The target was a STAS domain-containing protein from Betaproteobacteria, possibly a single domain of the full protein. Its site was a largely helical, hydrophobic surface with a few charged residues, and the binder was an antibody Fv.

Target sequence: MIRDAGDRIEVSGPLTLGKAREMLEAGSALIKRPETVFDLSRVKEVDSSGLTVVFGWVRAAKSQGKTARISNPPQNLLSLAALYGVTELLPLA

Starting design: VH: EVKLQESGPGLVAPSQSLSITCTVSGFYSTLERVNWVRQPPGKGLEWLGMISGSGKTYYNSALKSRLSISKDNSKSQVFLKMNSLQTDDTARYYCARAKLTIDGAFLDYWGQGTSVTVSS VL: DIELTQSPASLAVSLGQRATISCRASKSVILFGMDSMFWYQQKPGQPPKLLIYLASELNSGVPDRFWGSGSGTDFTLNIHPVEEEDAATYYCQHMNYRSATFGAGTKLEIK

The two are predicted to dock like this:
């Protein structure tokens, strides 16, 4: 589930293979401001598709001349980024 | 104004070690990685390994036991060391830059390469 | 890891005709939703030059008579019309954030 909280977008659903497209599309549709912050504090489940979703939001924002960042990334997202060698690419707020 | 230039020994005897220096300029980000690629005469390209801006190294698994990549940021230099050279290590050795992005990492700037011959 | 098989090993094409070079990966090269496949041109005595990134995106300064296509495991580089200056060896390459692999190369000759 993805909700516009005004100053940030709250993400509370899983960032996993089965939900990745849904989460990508829902989050991308909420990119309205010059900078959008996706708050991941309520995300409990992540697999490698979570990186695909996060990078997909960054691409969606960039295509509109905007930026997207994440806050409160869950530890397993950070661990996956390290495993794939992309820690430096995470768009941290 | 990204530039890379290799400097190596030219001729090396079998069983000895190779050391090549890559001098870089125009690198302004920790997202820039230096890669090593070699090419034997008349043959294809072989990736050897890379070093990240933070100093993390990655190697071709087939050659990993013989390779060491390191750097000296104060001199803007990256070093390739290869042990136990044999004649089939004769090649032109290149260093090349990849800048990491969410759209991938690809080798967009190359040095001219330095020729290394392994012979008695 | 990923092995890349290029075909043909060499190709002779008349000026103005189409050259097609194939690259097949042993596993999918899709990385975070993108085809992580790249094409390079190398002329004798020169370092390789990037032509195509992400399977199909043309690098700056590369003529649009070059284009890449394919996804997942099967990729092609096309050149049409072929010019004299296109005589070179072409390499496909997969690169992720931890490693890279080159194909064996395809030598293009103008007949």
């Amino acid at each position: 589930m993805i909700r516009d909280a005004g100053d940030r977008i709250e993400v509370s659903g899983p960032l996993t293979l089965g939900k990745a497209r849904e989460m990508l599309e829902a989050g991308s549709a909420l990119i309205k401001r010059p900078e959008t912050v996706f708050d991941l504090s309520r995300v409990k489940e992540v697999d490698s598709s979570g990186l695909t979703v996060v990078f997909g939001w960054v691409r969606a924002a960039k295509s509109q001349g905007k930026t997207a960042r994440i806050s409160n990334p869950p530890q397993n997202l950070l661990s996956l980024a390290a495993l794939y060698g992309v820690t430096e690419l995470l768009p941290l707020a | 104004e990204v530039k890379l230039q290799e400097s190596g020994p030219g001729l090396v005897a079998p069983s000895q070690s190779l050391s090549i220096t890559c001098t870089v300029s125009g690198f302004y980000s920790t997202l820039e990685r230096v890669n090593w690629v070699r090419q034997p005469p008349g043959k294809g390209l072989e990736w050897l390994g890379m070093i990240s801006g933070s100093g993390k190294t990655y190697y071709n698994s087939a050659l990993k036991s013989r390779l060491s990549i390191s750097k000296d940021n104060s001199k803007s230099q990256v070093f390739l060391k290869m042990n136990s050279l044999q004649t089939d290590d004769t090649a032109r050795y290149y260093c090349a830059r990849a800048k990491l992005t969410i759209d991938g990492a690809f080798l967009d700037y190359w040095g001219q390469g330095t020729s290394v011959t392994v012979s008695s | 890891d990923i092995e890349l098989t290029q075909s043909p090993a060499s190709l002779a094409v008349s000026l103005g005709q189409r050259a097609t070079i194939s690259c097949r990966a042993s596993k999918s090269v899709i990385l975070f939703g993108m085809d992580s496949m790249f094409w390079y041109q190398q002329k004798p005595g020169q370092p390789p030059k990037l032509l195509i990134y992400l399977a199909s995106e043309l690098n700056s300064g590369v003529p649009d008579r070059f284009w890449g296509s394919g996804s997942g495991t099967d990729f092609t580089l096309n050149i049409h019309p072929v010019e004299e200056e296109d005589a070179a060896t072409y390499y496909c390459q997969h690169m992720n954030y931890r490693s890279a692999t080159f194909g064996a190369g395809t030598k293009l000759e103008i007949k």

All structures and binding outcomes described here were computed, and none was measured. Binder residues carry H: or L: for the heavy or light chain, target residues have no prefix, and numbering is sequential along each chain. The site comprised S48, L51, T52, F55, V58 and R59 in one stretch, and A82 to V86, E88 and L89 in another.

Round 1 combined L:F32Y and L:Y97G. In CDR-L1, L:F32 lay against L51, T52, F55, Y84 and V86, while L:Y97 in CDR-L3 covered G85, V86 and L89. Predicted binding was weaker. The new tyrosine lost T52 and Y84, and the glycine only grazed the target; either loss of packing could have been responsible.

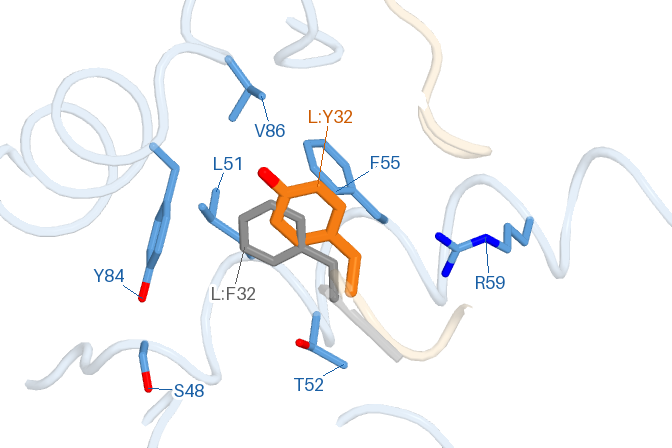
L:F32Y near L51, T52, F55 and Y84, with the old side chain gray, the new one orange and target residues blue. Each close-up shows one of several predicted models, with close polar atoms joined by dashes; the text goes by what most predictions agree on, which may be fewer bonds.

Round 2 made L:Y97A alone, replacing the ring over G85, V86 and L89. It came out behind the starting design in the prediction. Alanine reached only G85, and L:R98 stopped packing against Y84, suggesting that a large side chain was needed to cover this patch.

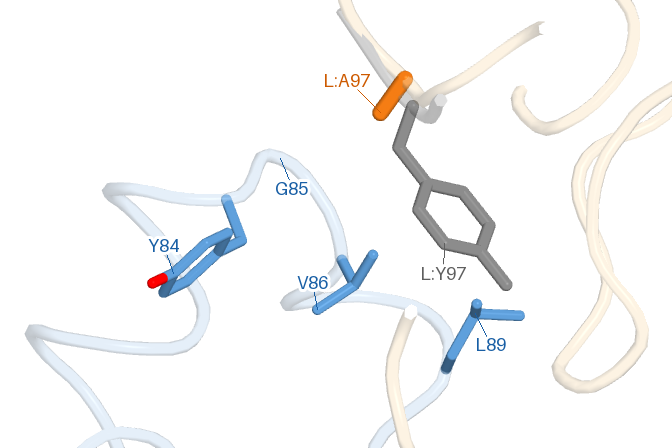
L:Y97A beside G85, V86 and L89.

Round 3 tried H:D103M in CDR-H3, where the aspartate formed a salt bridge with R59. The variant was expected to be a weaker binder. Methionine rested against R59, but packing apparently could not replace the charge pair.

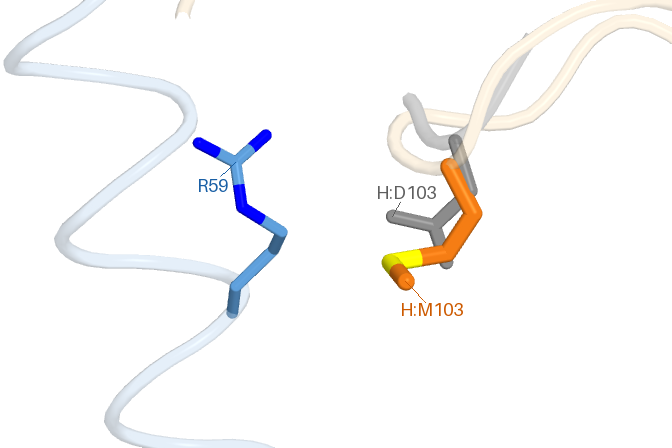
H:D103M beside R59.

Round 4 brought together H:I102Y, L:Y97E and L:R98M. H:I102 touched F55, V58 and R59, L:Y97 covered its usual patch, and L:R98 met Y84 and hydrogen-bonded to the L83 backbone. Predicted binding was far weaker. The new tyrosine reached L89 but left R59, the glutamate lost V86 and L89, and the methionine merely brushed L83. The H:D103 salt bridge also switched from R59 to K62. No single cause could be isolated.

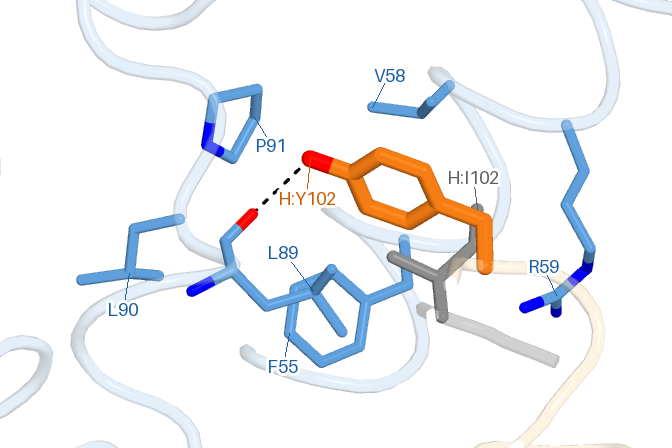
H:I102Y among F55, V58, R59 and L89.

In round 5, H:L100F changed a CDR-H3 contact with L89, and H:D103L replaced the charged partner of R59. The pair came out far behind in the prediction. The binder could not be placed reliably, so added bulk and lost charge remained only plausible explanations.

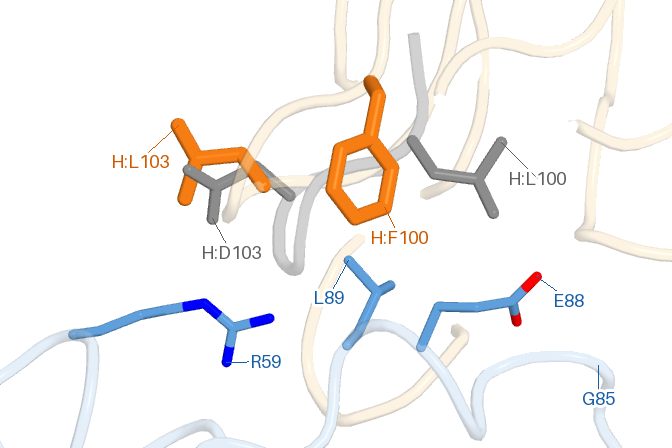
H:L100F and H:D103L overlaid on the earlier design's pose, near R59 and L89.

Round 6 tested L:R98K, at the CDR-L3 contact with Y84 and the L83 backbone. Predicted binding was about the same, and the starting design stayed. Lysine kept both interactions and added G85, so either long, positive hydrogen-bond donor seemed adequate.

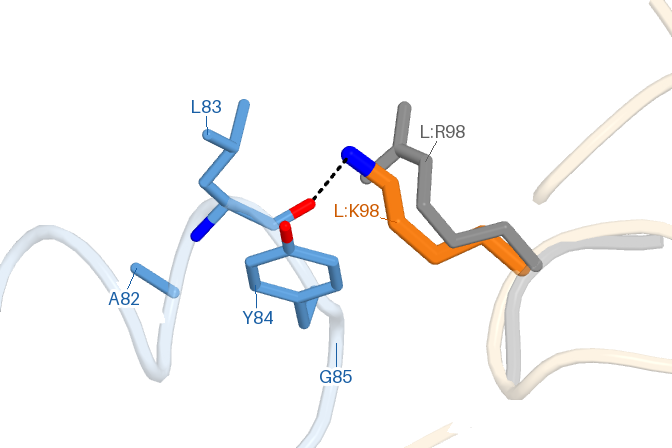
L:R98K beside L83, Y84 and G85.

Round 7 paired L:G33D with L:M34F in CDR-L1. The glycine had hardly reached T52, and the methionine leaned on R59. Expected to be a stronger binder, this became the best design so far. L:D33 packed against T52, whereas L:F34 only skimmed R59 and L:F32 lost V86. The fuller T52 contact may have helped, but neither mutation was tested alone.

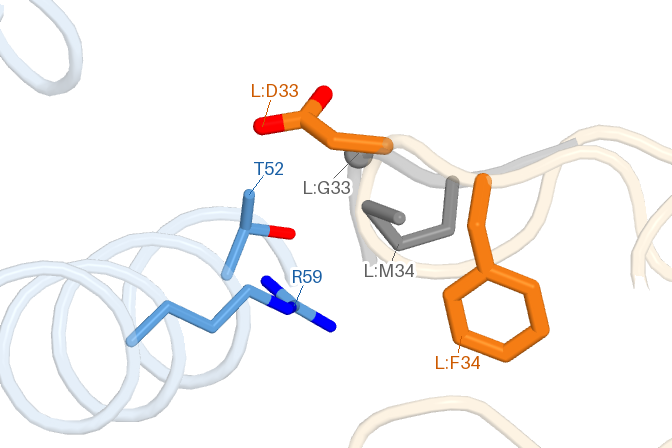
L:G33D and L:M34F with T52 and R59.

Round 8 introduced L:F32L into that design, where the ring touched L51, T52, F55 and Y84. Predicted binding was much weaker. Leucine retained only F55 and Y84, probably being too small to span the same hydrophobic surface.

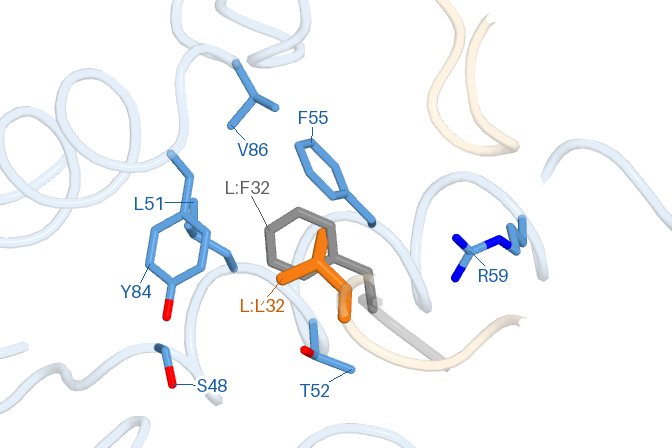
L:F32L among L51, T52, F55 and Y84.

Round 9 made H:R33L in CDR-H1. The arginine hydrogen-bonded to the G85 backbone and by now also formed a salt bridge with E88. The mutation came out behind in the prediction. Although L:F32 regained V86, leucine made no lasting target contact, consistent with a need for reach and positive charge here.

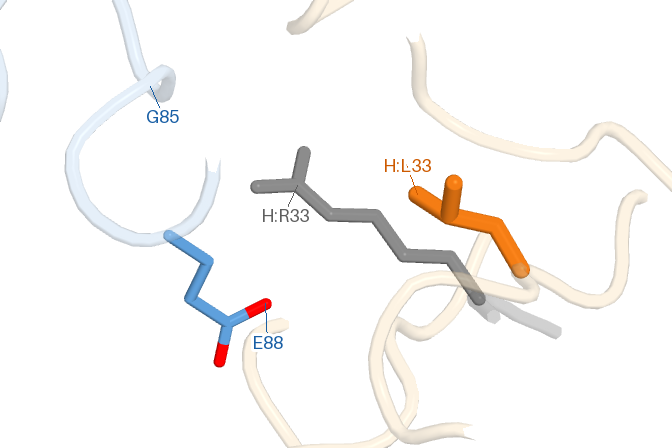
H:R33L near G85 and E88.

Round 10 tried H:L100I, at a leucine resting on L89. Predicted binding was stronger, and the mutation was carried forward. Isoleucine touched the same residue, so the contacts did not explain the gain; its different branching may have suited the loop.

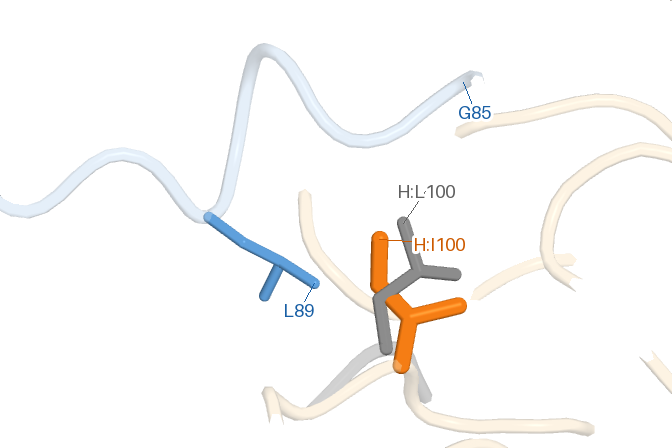
H:L100I beside G85 and L89.

Round 11 combined H:S54R and H:I102T. The CDR-H2 serine grazed E88, and the isoleucine lay against F55, V58 and R59. This was expected to be a weaker binder than the best design so far. Arginine packed against E88, while threonine kept the backbone hydrogen bond to R59 but packed only against F55. Lost hydrophobic coverage perhaps outweighed the added contact.

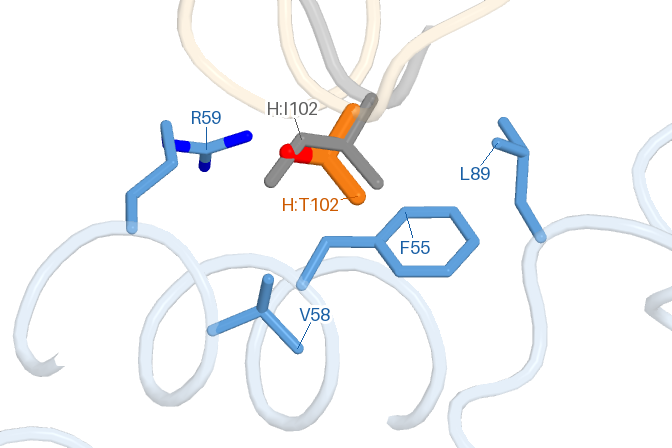
H:I102T near F55, V58 and R59.

Round 12 made H:S52N, H:D103L and L:Y97T, changing a faint contact with E88, the R59 salt bridge and the ring over G85, V86 and L89. Predicted binding was far weaker. No dependable arrangement emerged, though earlier rounds made the lost charge and ring likely contributors.

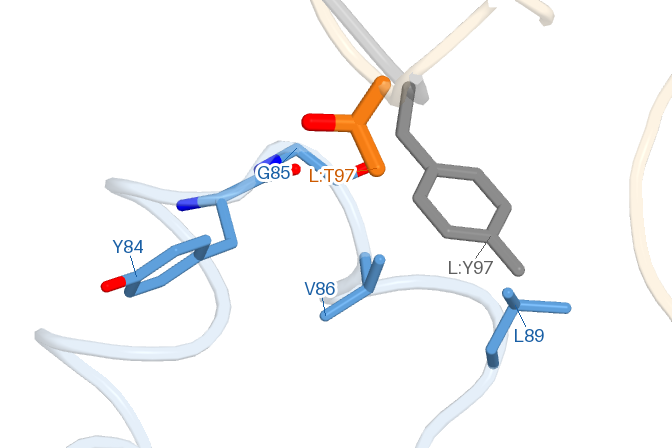
L:Y97T overlaid on the earlier design's pose, by G85, V86 and L89.

Round 13 joined H:I102L, at the contact with F55, V58 and R59, to L:Y97E, at the contact with G85, V86 and L89. The variant came out far behind in the prediction. Its placement was uncertain, but a charge facing hydrophobic residues could have been costly.

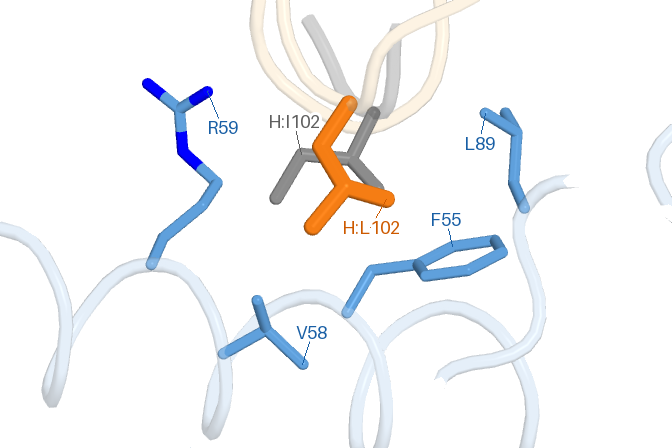
H:I102L with F55, V58 and R59.

In round 14, L:D33N altered the partner of T52, and L:Y97P replaced the tyrosine on G85, V86 and L89. The result was expected to be a much weaker binder. The modelled complex was too uncertain to interpret, though proline removed the ring and might have distorted CDR-L3.

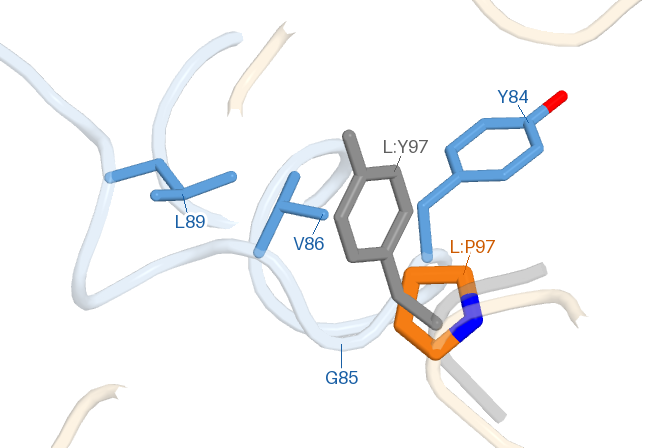
L:Y97P near Y84, G85, V86 and L89.

Round 15 changed neighbours with H:T101L and H:I102M. The threonine had brushed L89, and the isoleucine met F55, V58 and R59. Predicted binding was far weaker. With no trustworthy placement, contacts offered no explanation; a change in CDR-H3 shape was one possibility.

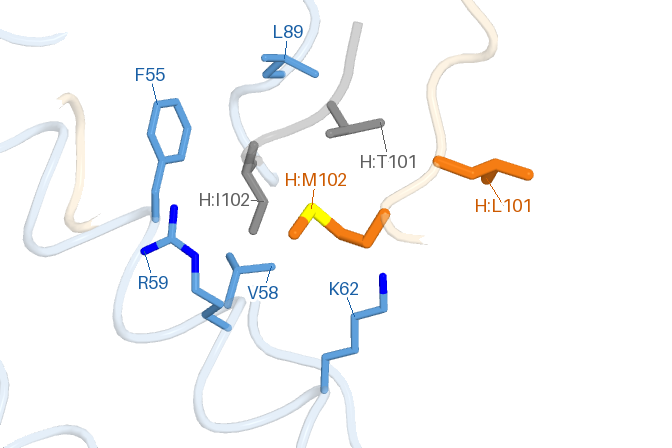
H:T101L and H:I102M overlaid on the earlier design's pose, near F55, V58, R59 and L89.

Round 16 combined H:D103E, H:G104A and L:S36Q. Of the old residues, only the aspartate had a steady target contact, its salt bridge with R59. The trio came out ahead in the prediction and was kept. Glutamate preserved the bridge and also packed against R59, while the other two still made no steady contact. H:I102 gained L89, L:L31 gained Y84 and L:F32 regained V86, although H:I102 and L:F32 lost their backbone hydrogen bonds to R59. Broader packing probably helped, but no one mutation could be credited.

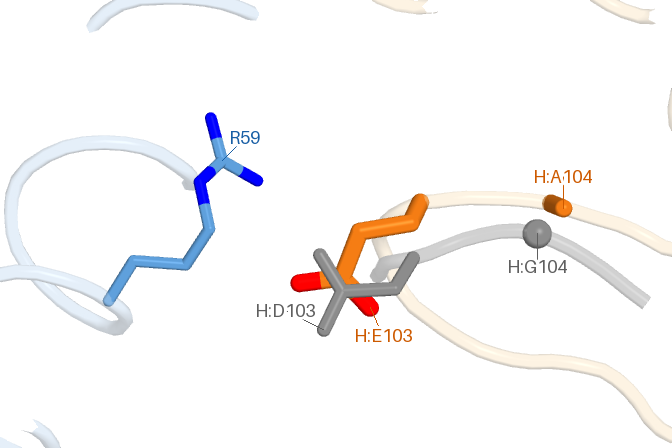
H:D103E and H:G104A with R59.

Round 17 tested H:I100F and H:I102F. Both isoleucines touched L89, and H:I102 also met F55 and V58. Predicted binding was far weaker than for the best design so far. H:F100 contacted E88 and L89, and H:F102 contacted F55, V58 and R59, but H:E103 lost both its packing and its salt bridge with R59. The rings may have crowded that pair apart.

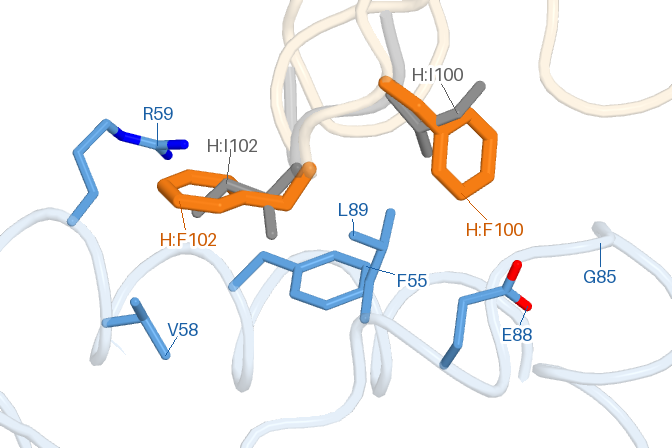
H:I100F and H:I102F among F55, V58, R59, E88 and L89.

Round 18 paired H:L31K with L:N59Q. The CDR-H1 leucine rested on E88 and L89, while the CDR-L2 asparagine had no persistent target contact. Predicted binding was essentially unchanged, and neither mutation was kept. Neither new residue engaged the target steadily, and H:I102 lost L89, suggesting that these contacts were dispensable.

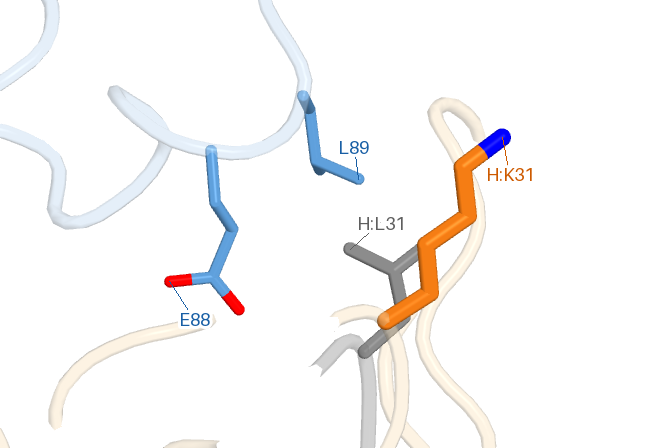
H:L31K near E88 and L89.

The best design overall came from round 16 and carried H:L100I, H:D103E, H:G104A, L:G33D, L:M34F and L:S36Q. It was expected to be a far stronger binder than the start, and its interface was modelled with confidence.

Final design: VH: EVKLQESGPGLVAPSQSLSITCTVSGFYSTLERVNWVRQPPGKGLEWLGMISGSGKTYYNSALKSRLSISKDNSKSQVFLKMNSLQTDDTARYYCARAKITIEAAFLDYWGQGTSVTVSS VL: DIELTQSPASLAVSLGQRATISCRASKSVILFDFDQMFWYQQKPGQPPKLLIYLASELNSGVPDRFWGSGSGTDFTLNIHPVEEEDAATYYCQHMNYRSATFGAGTKLEIK

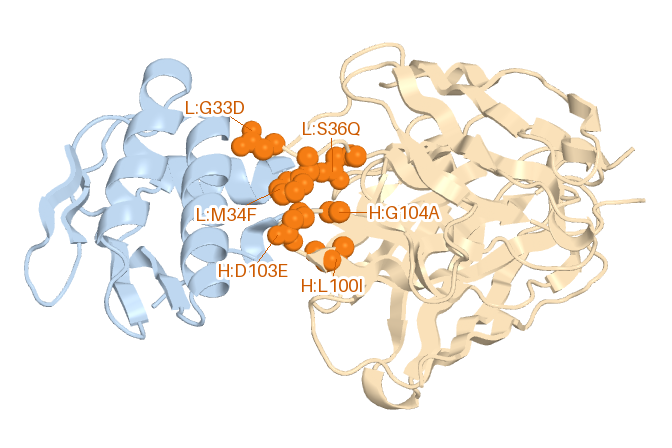
The whole final complex, with the target pale blue, the binder pale orange and side chains that differ from the start as orange spheres.

Taken together, the predictions favored two light-chain rings on the hydrophobic surface: phenylalanine at L:32 against L51, F55, Y84 and V86, and tyrosine at L:97 over G85, V86 and L89. In CDR-H3 they favored isoleucine at H:100 against L89 and at H:102 against F55 and V58. Around this core they preferred an acid at H:103 for R59, arginine at H:33 for E88 and the G85 backbone, and arginine or lysine at L:98 for the L83 backbone. Aspartate at L:33 by T52 and phenylalanine at L:34 by R59 were favored as a pair, and glutamate at H:103 together with H:A104 and L:Q36.

The predictions argued against shrinking either core ring or exchanging the charges at H:33 and H:103 for hydrophobic side chains. Phenylalanine at H:100 and every replacement tried at H:102 also came out behind, though always alongside other mutations.